Designing a minibinder against a DUF306 protein

The target was a DUF306 domain-containing protein from Rhodobacterales. Its site combined a largely hydrophobic N-terminal helix with several strands and their neighbouring loops.

Target sequence: MRLVLAVMALSVLGYCKDESVTGHGGADPVWHLQSIDGAAFAAEATLTFPAEGKLAGAAPCNGYSGRQTAPYPWFSAENVAATKRACPELAAEALYFAALGEMTLVEVLGDVLILSNDAGREMVFQGGDGAE

Starting binder, a helical protein of 92 residues: DERISEEEYQEIKRELEEFIEELDLLKDDPELRELVERIQQFFRLAIRYFERKKKGEVTERDIRLFKMFMKFIQSEMFQEIYEKVEERERQQ

Co-folded model of the target and the binder:
């Protein structure tokens, strides 16, 4: 046990110093979705963390809110409720919510936020001002 | 070029799986159970990383996730969990 953990620490020491050690500011910006699973997202979607235990944002057609009580670096979108406005981007919105519900990990790397899971799914967001 | 051998992979896997099993000792505490289960899954993700490293199939995403894992095992949160496991083992 301790030998393997020590070897792993030695094996990666030369690379442990990246921007991920500086960032845990996920609550301040509005996170603008850039891609799902490496493919550019064709609509507008945002994610915010307005208070401890909460998430909220604007999906392509609807505003939404929910709970996020997992400690960093874990992520969980729970009890997500959205308004019911119909608009041309409902198919993209369905993809957004489906992906969001599958994510279990979060990483904040400066002005980039990455959600992922152990099945290979990934959502990449770019940070911006709250007015954007 | 940075592959590991089958023998190295099996040794790493065995030790990580052993710790995953030792973490079960903390699951009788309902305040720790969910956290412990998340830690176990993170260790399983680390095992998958080494499997891919043995096969020469490591991607950029694999490297990012493994760096997150390495940072996590150096964290105060993990150090506290590790100490609790050791304490429980001494009580057996």
């Amino acid at each position: 046990m301790r030998l393997v953990l020590a070897v792993m620490a030695l094996s990666v020491l030369g690379y442990c110093k990246d921007e991920s050690v500086t960032g845990h500011g996920g609550a301040d910006p509005v996170w603008h979705l850039q891609s799902i699973d490496g493919a550019a997202f064709a609509a507008e979607a945002t994610l915010t963390f307005p208070a401890e235990g909460k998430l909220a944002g604007a999906a392509p057609c609807n505003g939404y809110s929910g709970r996020q009580t997992a400690p960093y670096p874990w992520f969980s979108a729970e009890n997500v409720a959205a308004t019911k406005r119909a608009c041309p981007e409902l198919a993209a919105e369905a993809l957004y919510f489906a992906a969001l519900g599958e994510m279990t990990l979060v990483e904040v790397l400066g002005d980039v936020l990455i959600l992922s899971n152990d099945a290979g799914r990934e959502m990449v967001f770019q940070g911006g001002d709250g007015a954007e | 070029d940075e592959r590991i051998s089958e023998e190295e992979y099996q040794e790493i896997k065995r030790e990580l799986e052993e710790f995953i099993e030792e973490l079960d000792l903390l699951k009788d505490d309902p305040e720790l159970r969910e956290l412990v289960e998340r830690i176990q899954q993170f260790f399983r993700l680390a095992i998958r990383y080494f499997e891919r490293k043995k096969k020469g199939e490591v991607t950029e995403r694999d490297i990012r996730l493994f760096k997150m894992f390495m940072k996590f095992i150096q964290s105060e949160m993990f150090q506290e969990i590790y100490e609790k496991v050791e304490e429980r083992e001494r009580q057996q």

At the start, binder helix 1 touched target V4, helix 2 lay against target W74 and D118, and helix 3 reached both the target's helix and its strands. All structures and outcomes were computed rather than measured, reflecting how a structure prediction model rated each variant's interface. Each variant was compared with its parent, the best design so far. Residues belong to the binder unless marked as the target's.

R48A+R61A+L65H gave a predicted gain and became the parent. The alanines gave up hydrogen bonds to the target backbone at D118 and N117. On helix 3, L65 had only grazed target L105 and S116, whereas histidine rested on the first and hydrogen-bonded to the second. A polar ring may suit that mixed surface, though its contribution was not isolated.

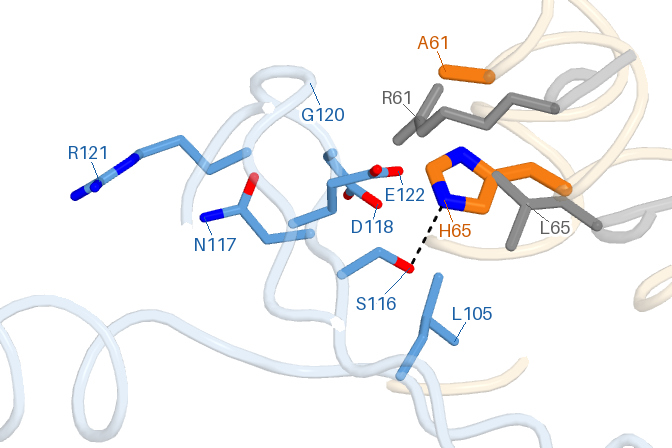
R61A and L65H near target L105, S116 and N117, with old side chains in gray, new ones in orange and target residues in blue. Here and below, any dashes link polar atoms that lie close in one sampled model; the discussion ignores those that don't recur across predictions.

K67R, on helix 3, was a better predicted binder and was carried forward. The lysine had no lasting target contact, while arginine formed a salt bridge with target E107. Its longer reach and broad guanidinium group probably made the carboxylate easier to engage.

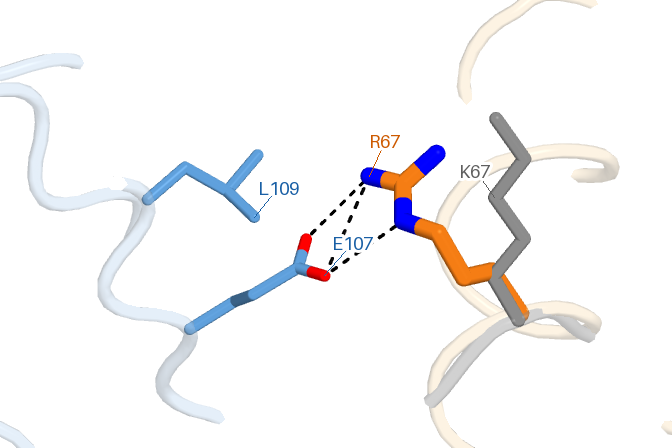
K67R beside target E107 and L109.

R64H, also on helix 3, brought a large predicted loss and was discarded. Arginine had lain across target I114 and paired with target E122, and with histidine the binder could not be placed reliably. A shorter, mostly neutral side chain presumably could not do both jobs.

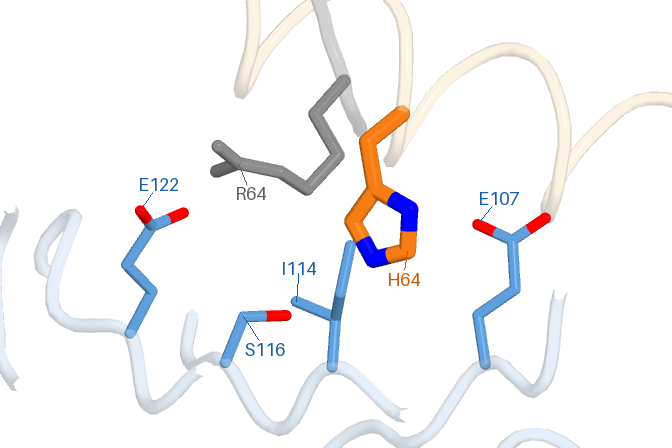
R64H with target I114 and E122.

R38W+M68I+M77L was a far poorer predicted binder, so the parent stayed. R38 on helix 2 had contacted target W74, M68 on helix 3 target L105 and E107, and M77 on helix 4 target P71. No dependable arrangement of the complex emerged, and this variant alone could not assign the blame.

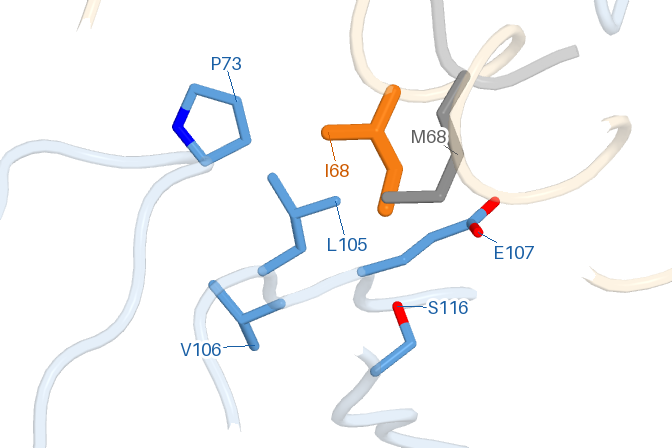
M68I among target P73, L105 and E107.

E22Y+Q79I left predicted binding about the same and was not kept. On helix 1, tyrosine replaced a salt bridge to target R2 with a glancing touch, while position 79 on helix 4 had no steady partner before or after. F50 also lost contact with target M8. The salt bridge therefore seemed dispensable in this setting.

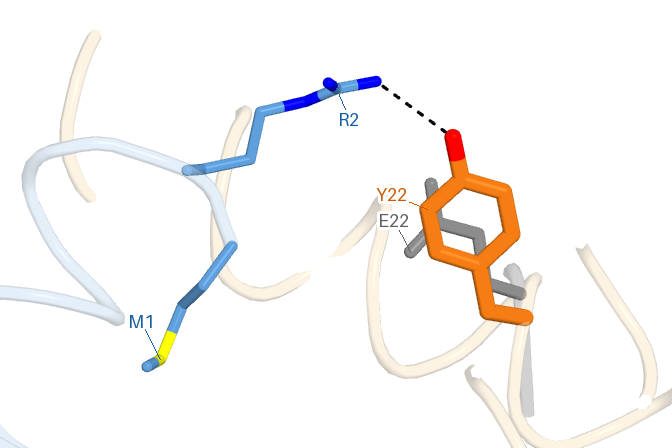
E22Y next to target M1 and R2.

For I39T, on helix 2, the predicted effect was strongly negative, and the mutation was dropped. Isoleucine had been part of the cluster around target W74, and the variant had no trustworthy placement. Smaller and more polar, threonine was probably a poor cover for the indole ring.

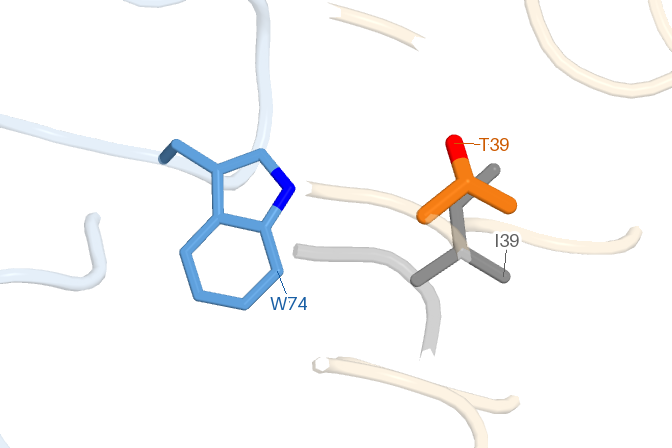
I39T beside target W74.

M77L alone was essentially neutral for predicted binding, and the parent was retained. Leucine sat against target P71 as methionine had, suggesting that either hydrophobic side chain could serve. That made M77L an unlikely sole cause of the earlier triple mutant's loss.

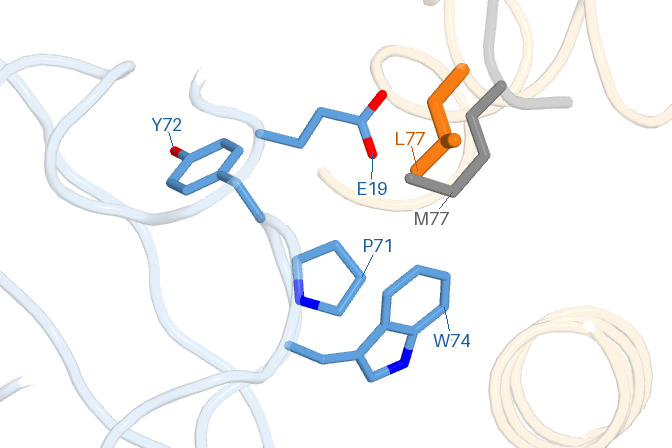
M77L near target P71, Y72 and W74.

Q79R produced a predicted gain and joined the parent. Neither residue held a steady target contact from this helix 4 position, and I12 lost its packing against target V4. The contacts did not explain the improvement.

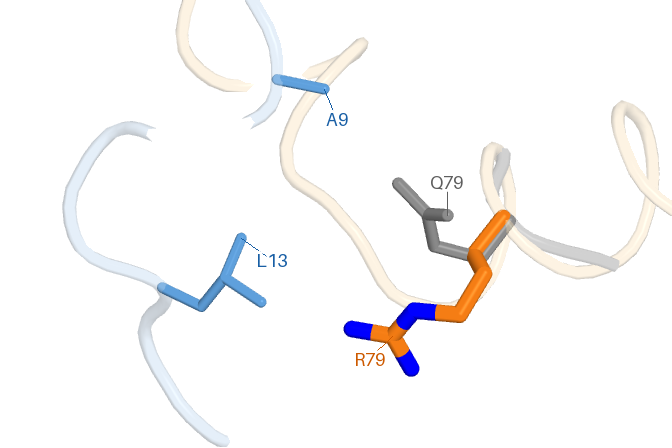
Q79R with target A9 and L13.

M68I alone was a poorer predicted binder and was set aside. Isoleucine kept target L105 and E107 and added target P73, while H65 and F72 also gained contacts. However, E15 lost target M1, I39 lost target W74, and Q41 lost its hydrogen bond to target D118. The stiffer, branched side chain may have shifted the binder, trading distant contacts for local ones.

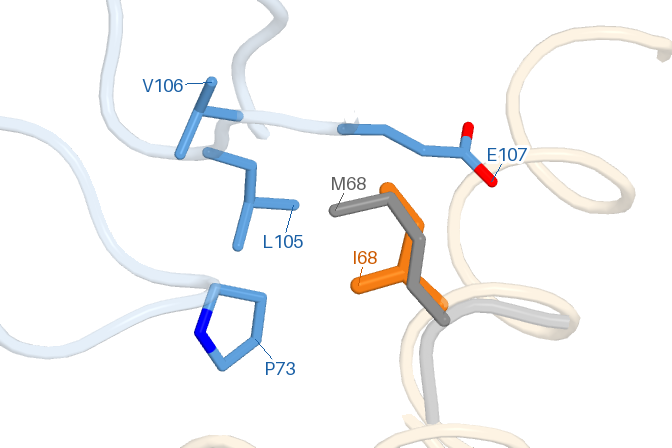
M68I with target P73, L105, V106 and E107.

E22D+Q74M led to a large predicted loss and was rejected. Aspartate, one carbon shorter than glutamate, no longer bridged to target R2. On helix 3, Q74 had brushed the target between M8 and L13, whereas methionine settled on target C16. Helix 1 also lost contacts from E15 to target M1 and the target V4 backbone, and from F19 to target L5. Since the E22Y variant had tolerated losing the salt bridge, this wider loosening seemed the likelier cause, though neither mutation was tested alone.

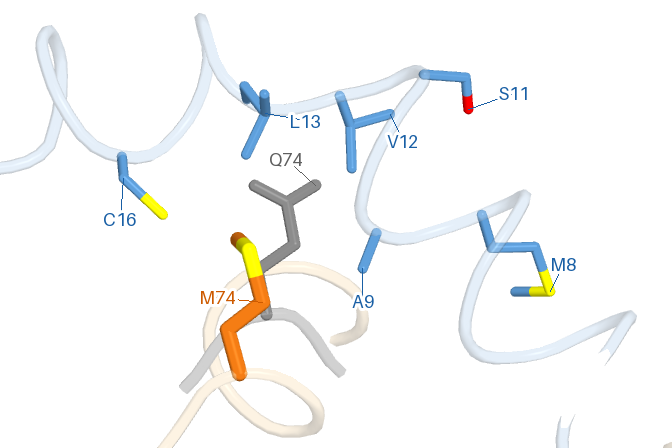
Q74M near target M8, V12, L13 and C16.

F42L+A48R+K53L, all on helix 2, had a positive predicted effect and became the parent. The smaller L42 kept target W74 but released target P73, the restored R48 regained its hydrogen bond to the backbone of target D118, and position 53 remained without a partner. Elsewhere, E11 met target V4 and R38 met target A70, although H65 packed less against target S116 and E34 approached the like-charged target E78. The recovered hydrogen bond may have helped, but the credit belonged to the set.

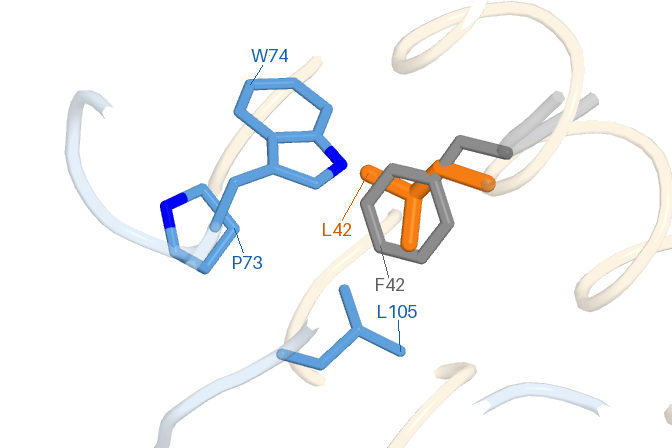
F42L beside target P73, W74 and L105.

R38W alone was a much poorer predicted binder and was not adopted. Tryptophan preserved the packing against target A70 and W74 and the backbone hydrogen bond to the latter, and even added target P71. Meanwhile, E11 lost target V4 and M70 lost target V12, as Q74 gained target A9. The bulky ring may have disturbed the overall fit, or arginine's charge may have mattered.

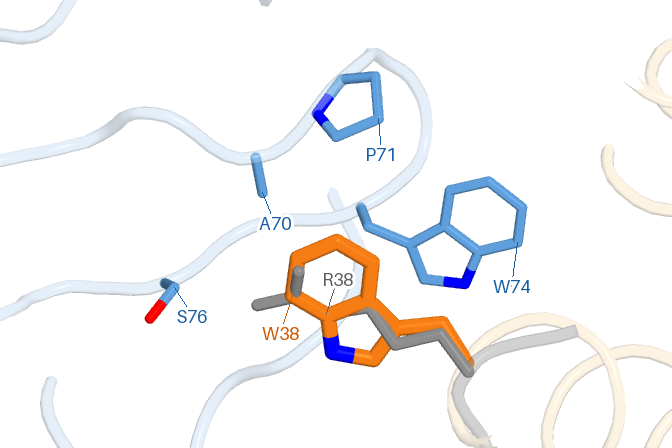
R38W among target A70, P71 and W74.

With E11L+R64Y+F69W came a large predicted loss, leaving the parent in place. L11 on helix 1 let go of target V4, and W69 on helix 3 let go of target M8. Tyrosine still covered target I114 and reached target S116, but it left target E107 and offered target E122 a hydrogen bond in place of a salt bridge. K71 took over from R67 in pairing with target E107, and M70 came off target M8 and V12. As with R64H, losing the charge at position 64 was a plausible contributor.

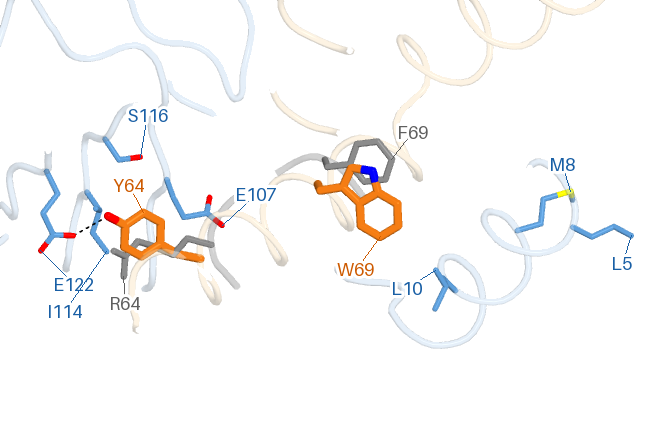
R64Y and F69W with target M8, I114, S116 and E122.

The predicted effect of E15L+R67P was strongly negative, and the pair was discarded. E15 on helix 1 had touched target M1 and V4 and hydrogen-bonded to the latter's backbone, while R67 had paired with target E107. The variant could not be positioned with confidence. Neither new side chain could supply those polar interactions, and proline may also have distorted helix 3.

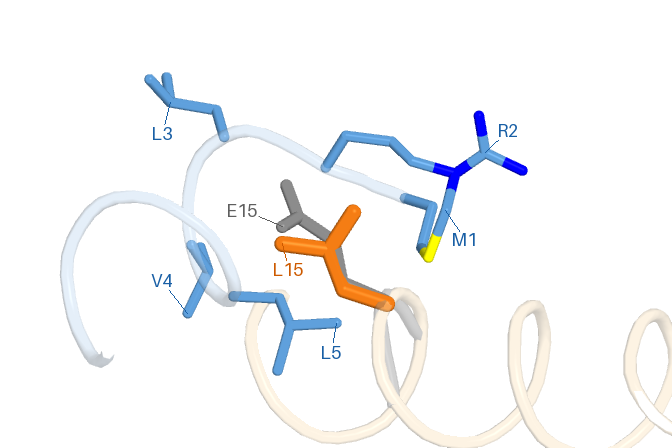
E15L near target M1 and V4, with the variant laid onto the parent's pose.

H65F made a far poorer predicted binder and was dropped. Histidine had contacted target L105 and hydrogen-bonded to target S116, but phenylalanine held neither. Among other shifts, E11 left target V4 and R38 lost its backbone hydrogen bond to target W74. A ring without polar atoms apparently could not stand in for histidine beside the serine.

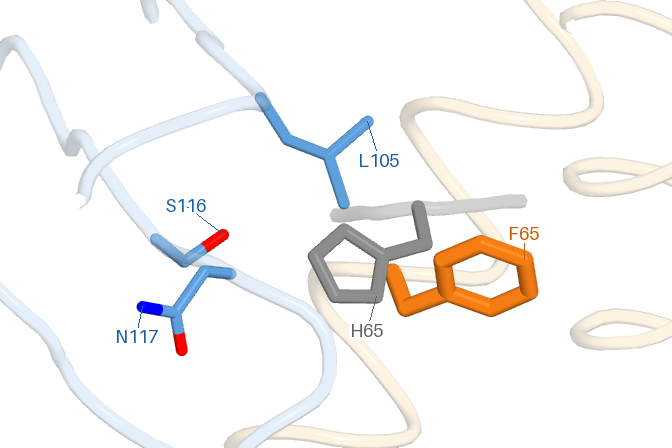
H65F beside target L105, S116 and N117.

R38Y resulted in a large predicted loss and was not kept. Tyrosine reproduced arginine's contacts with target A70 and W74, and only the packing of E11 against target V4 disappeared, which hardly explained so large an effect. Taken with R38W, it suggested that charge or flexibility mattered here.

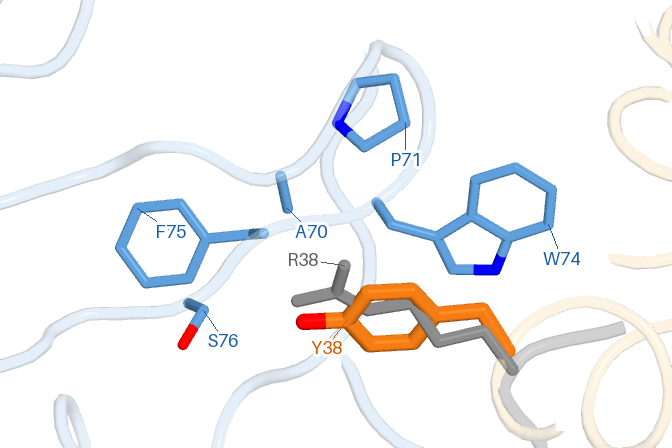
R38Y near target A70 and W74.

M68I+K71N, both on helix 3, gave a predicted gain and was retained. Isoleucine kept target P73 and E107 while releasing target L105 and V106. K71 had only skimmed target E19, asparagine had no steady contact, and R38 lost its backbone hydrogen bond to target W74. These contacts offered no clear reason for a gain. Because M68I alone had hurt an earlier parent, either K71N or the intervening helix 2 mutations may have made the difference.

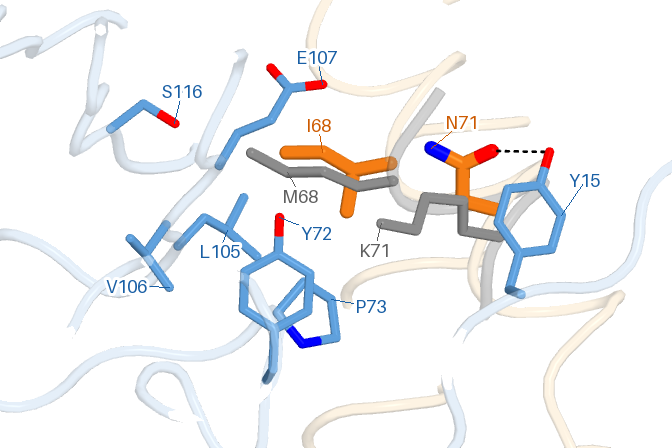
M68I and K71N with target P73, L105 and E107.

That variant was the best overall and a far better predicted binder than the start, with a confidently modelled interface. It carried F42L+K53L+R61A+L65H+K67R+M68I+K71N+Q79R.

Final sequence: DERISEEEYQEIKRELEEFIEELDLLKDDPELRELVERIQQLFRLAIRYFERLKKGEVTEADIRHFRIFMNFIQSEMFREIYEKVEERERQQ

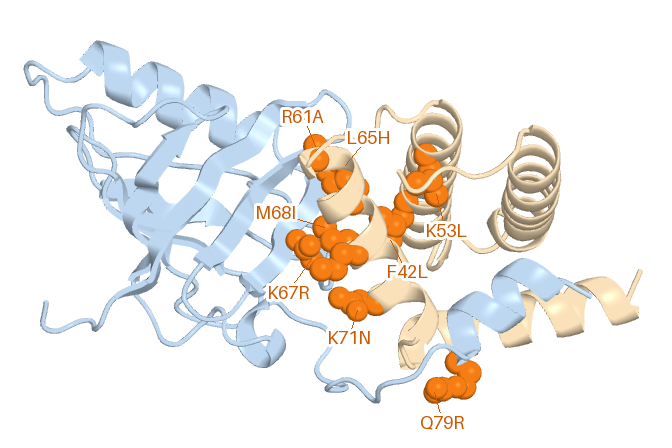
The final complex, with the target in pale blue, the binder in pale orange and side chains that differ from the start as orange spheres.

For this target, the predictions favored nonpolar cover over two patches. L35, I39, L42, F72 and the flexible R38 surrounded target W74. I12, F19, F43, F50, F69, M70, I73 and F78 covered the target helix at V4, L5 and M8, with E15 bonding to its backbone. Along the strands and adjoining loop, they favored matched polar partners: arginines at 64 and 67 for target E122 and E107, histidine at 65 for target S116, and Q41 and R48 for target D118. Position 77 accepted methionine or leucine, while isoleucine at 68 depended on context.

The predictions disfavored aromatic rings at 38, a small polar residue at 39, histidine at 64 and a nonpolar ring at 65. Less directly, they argued against tyrosine at 64, proline within helix 3 and combinations that loosened the hold on the target helix.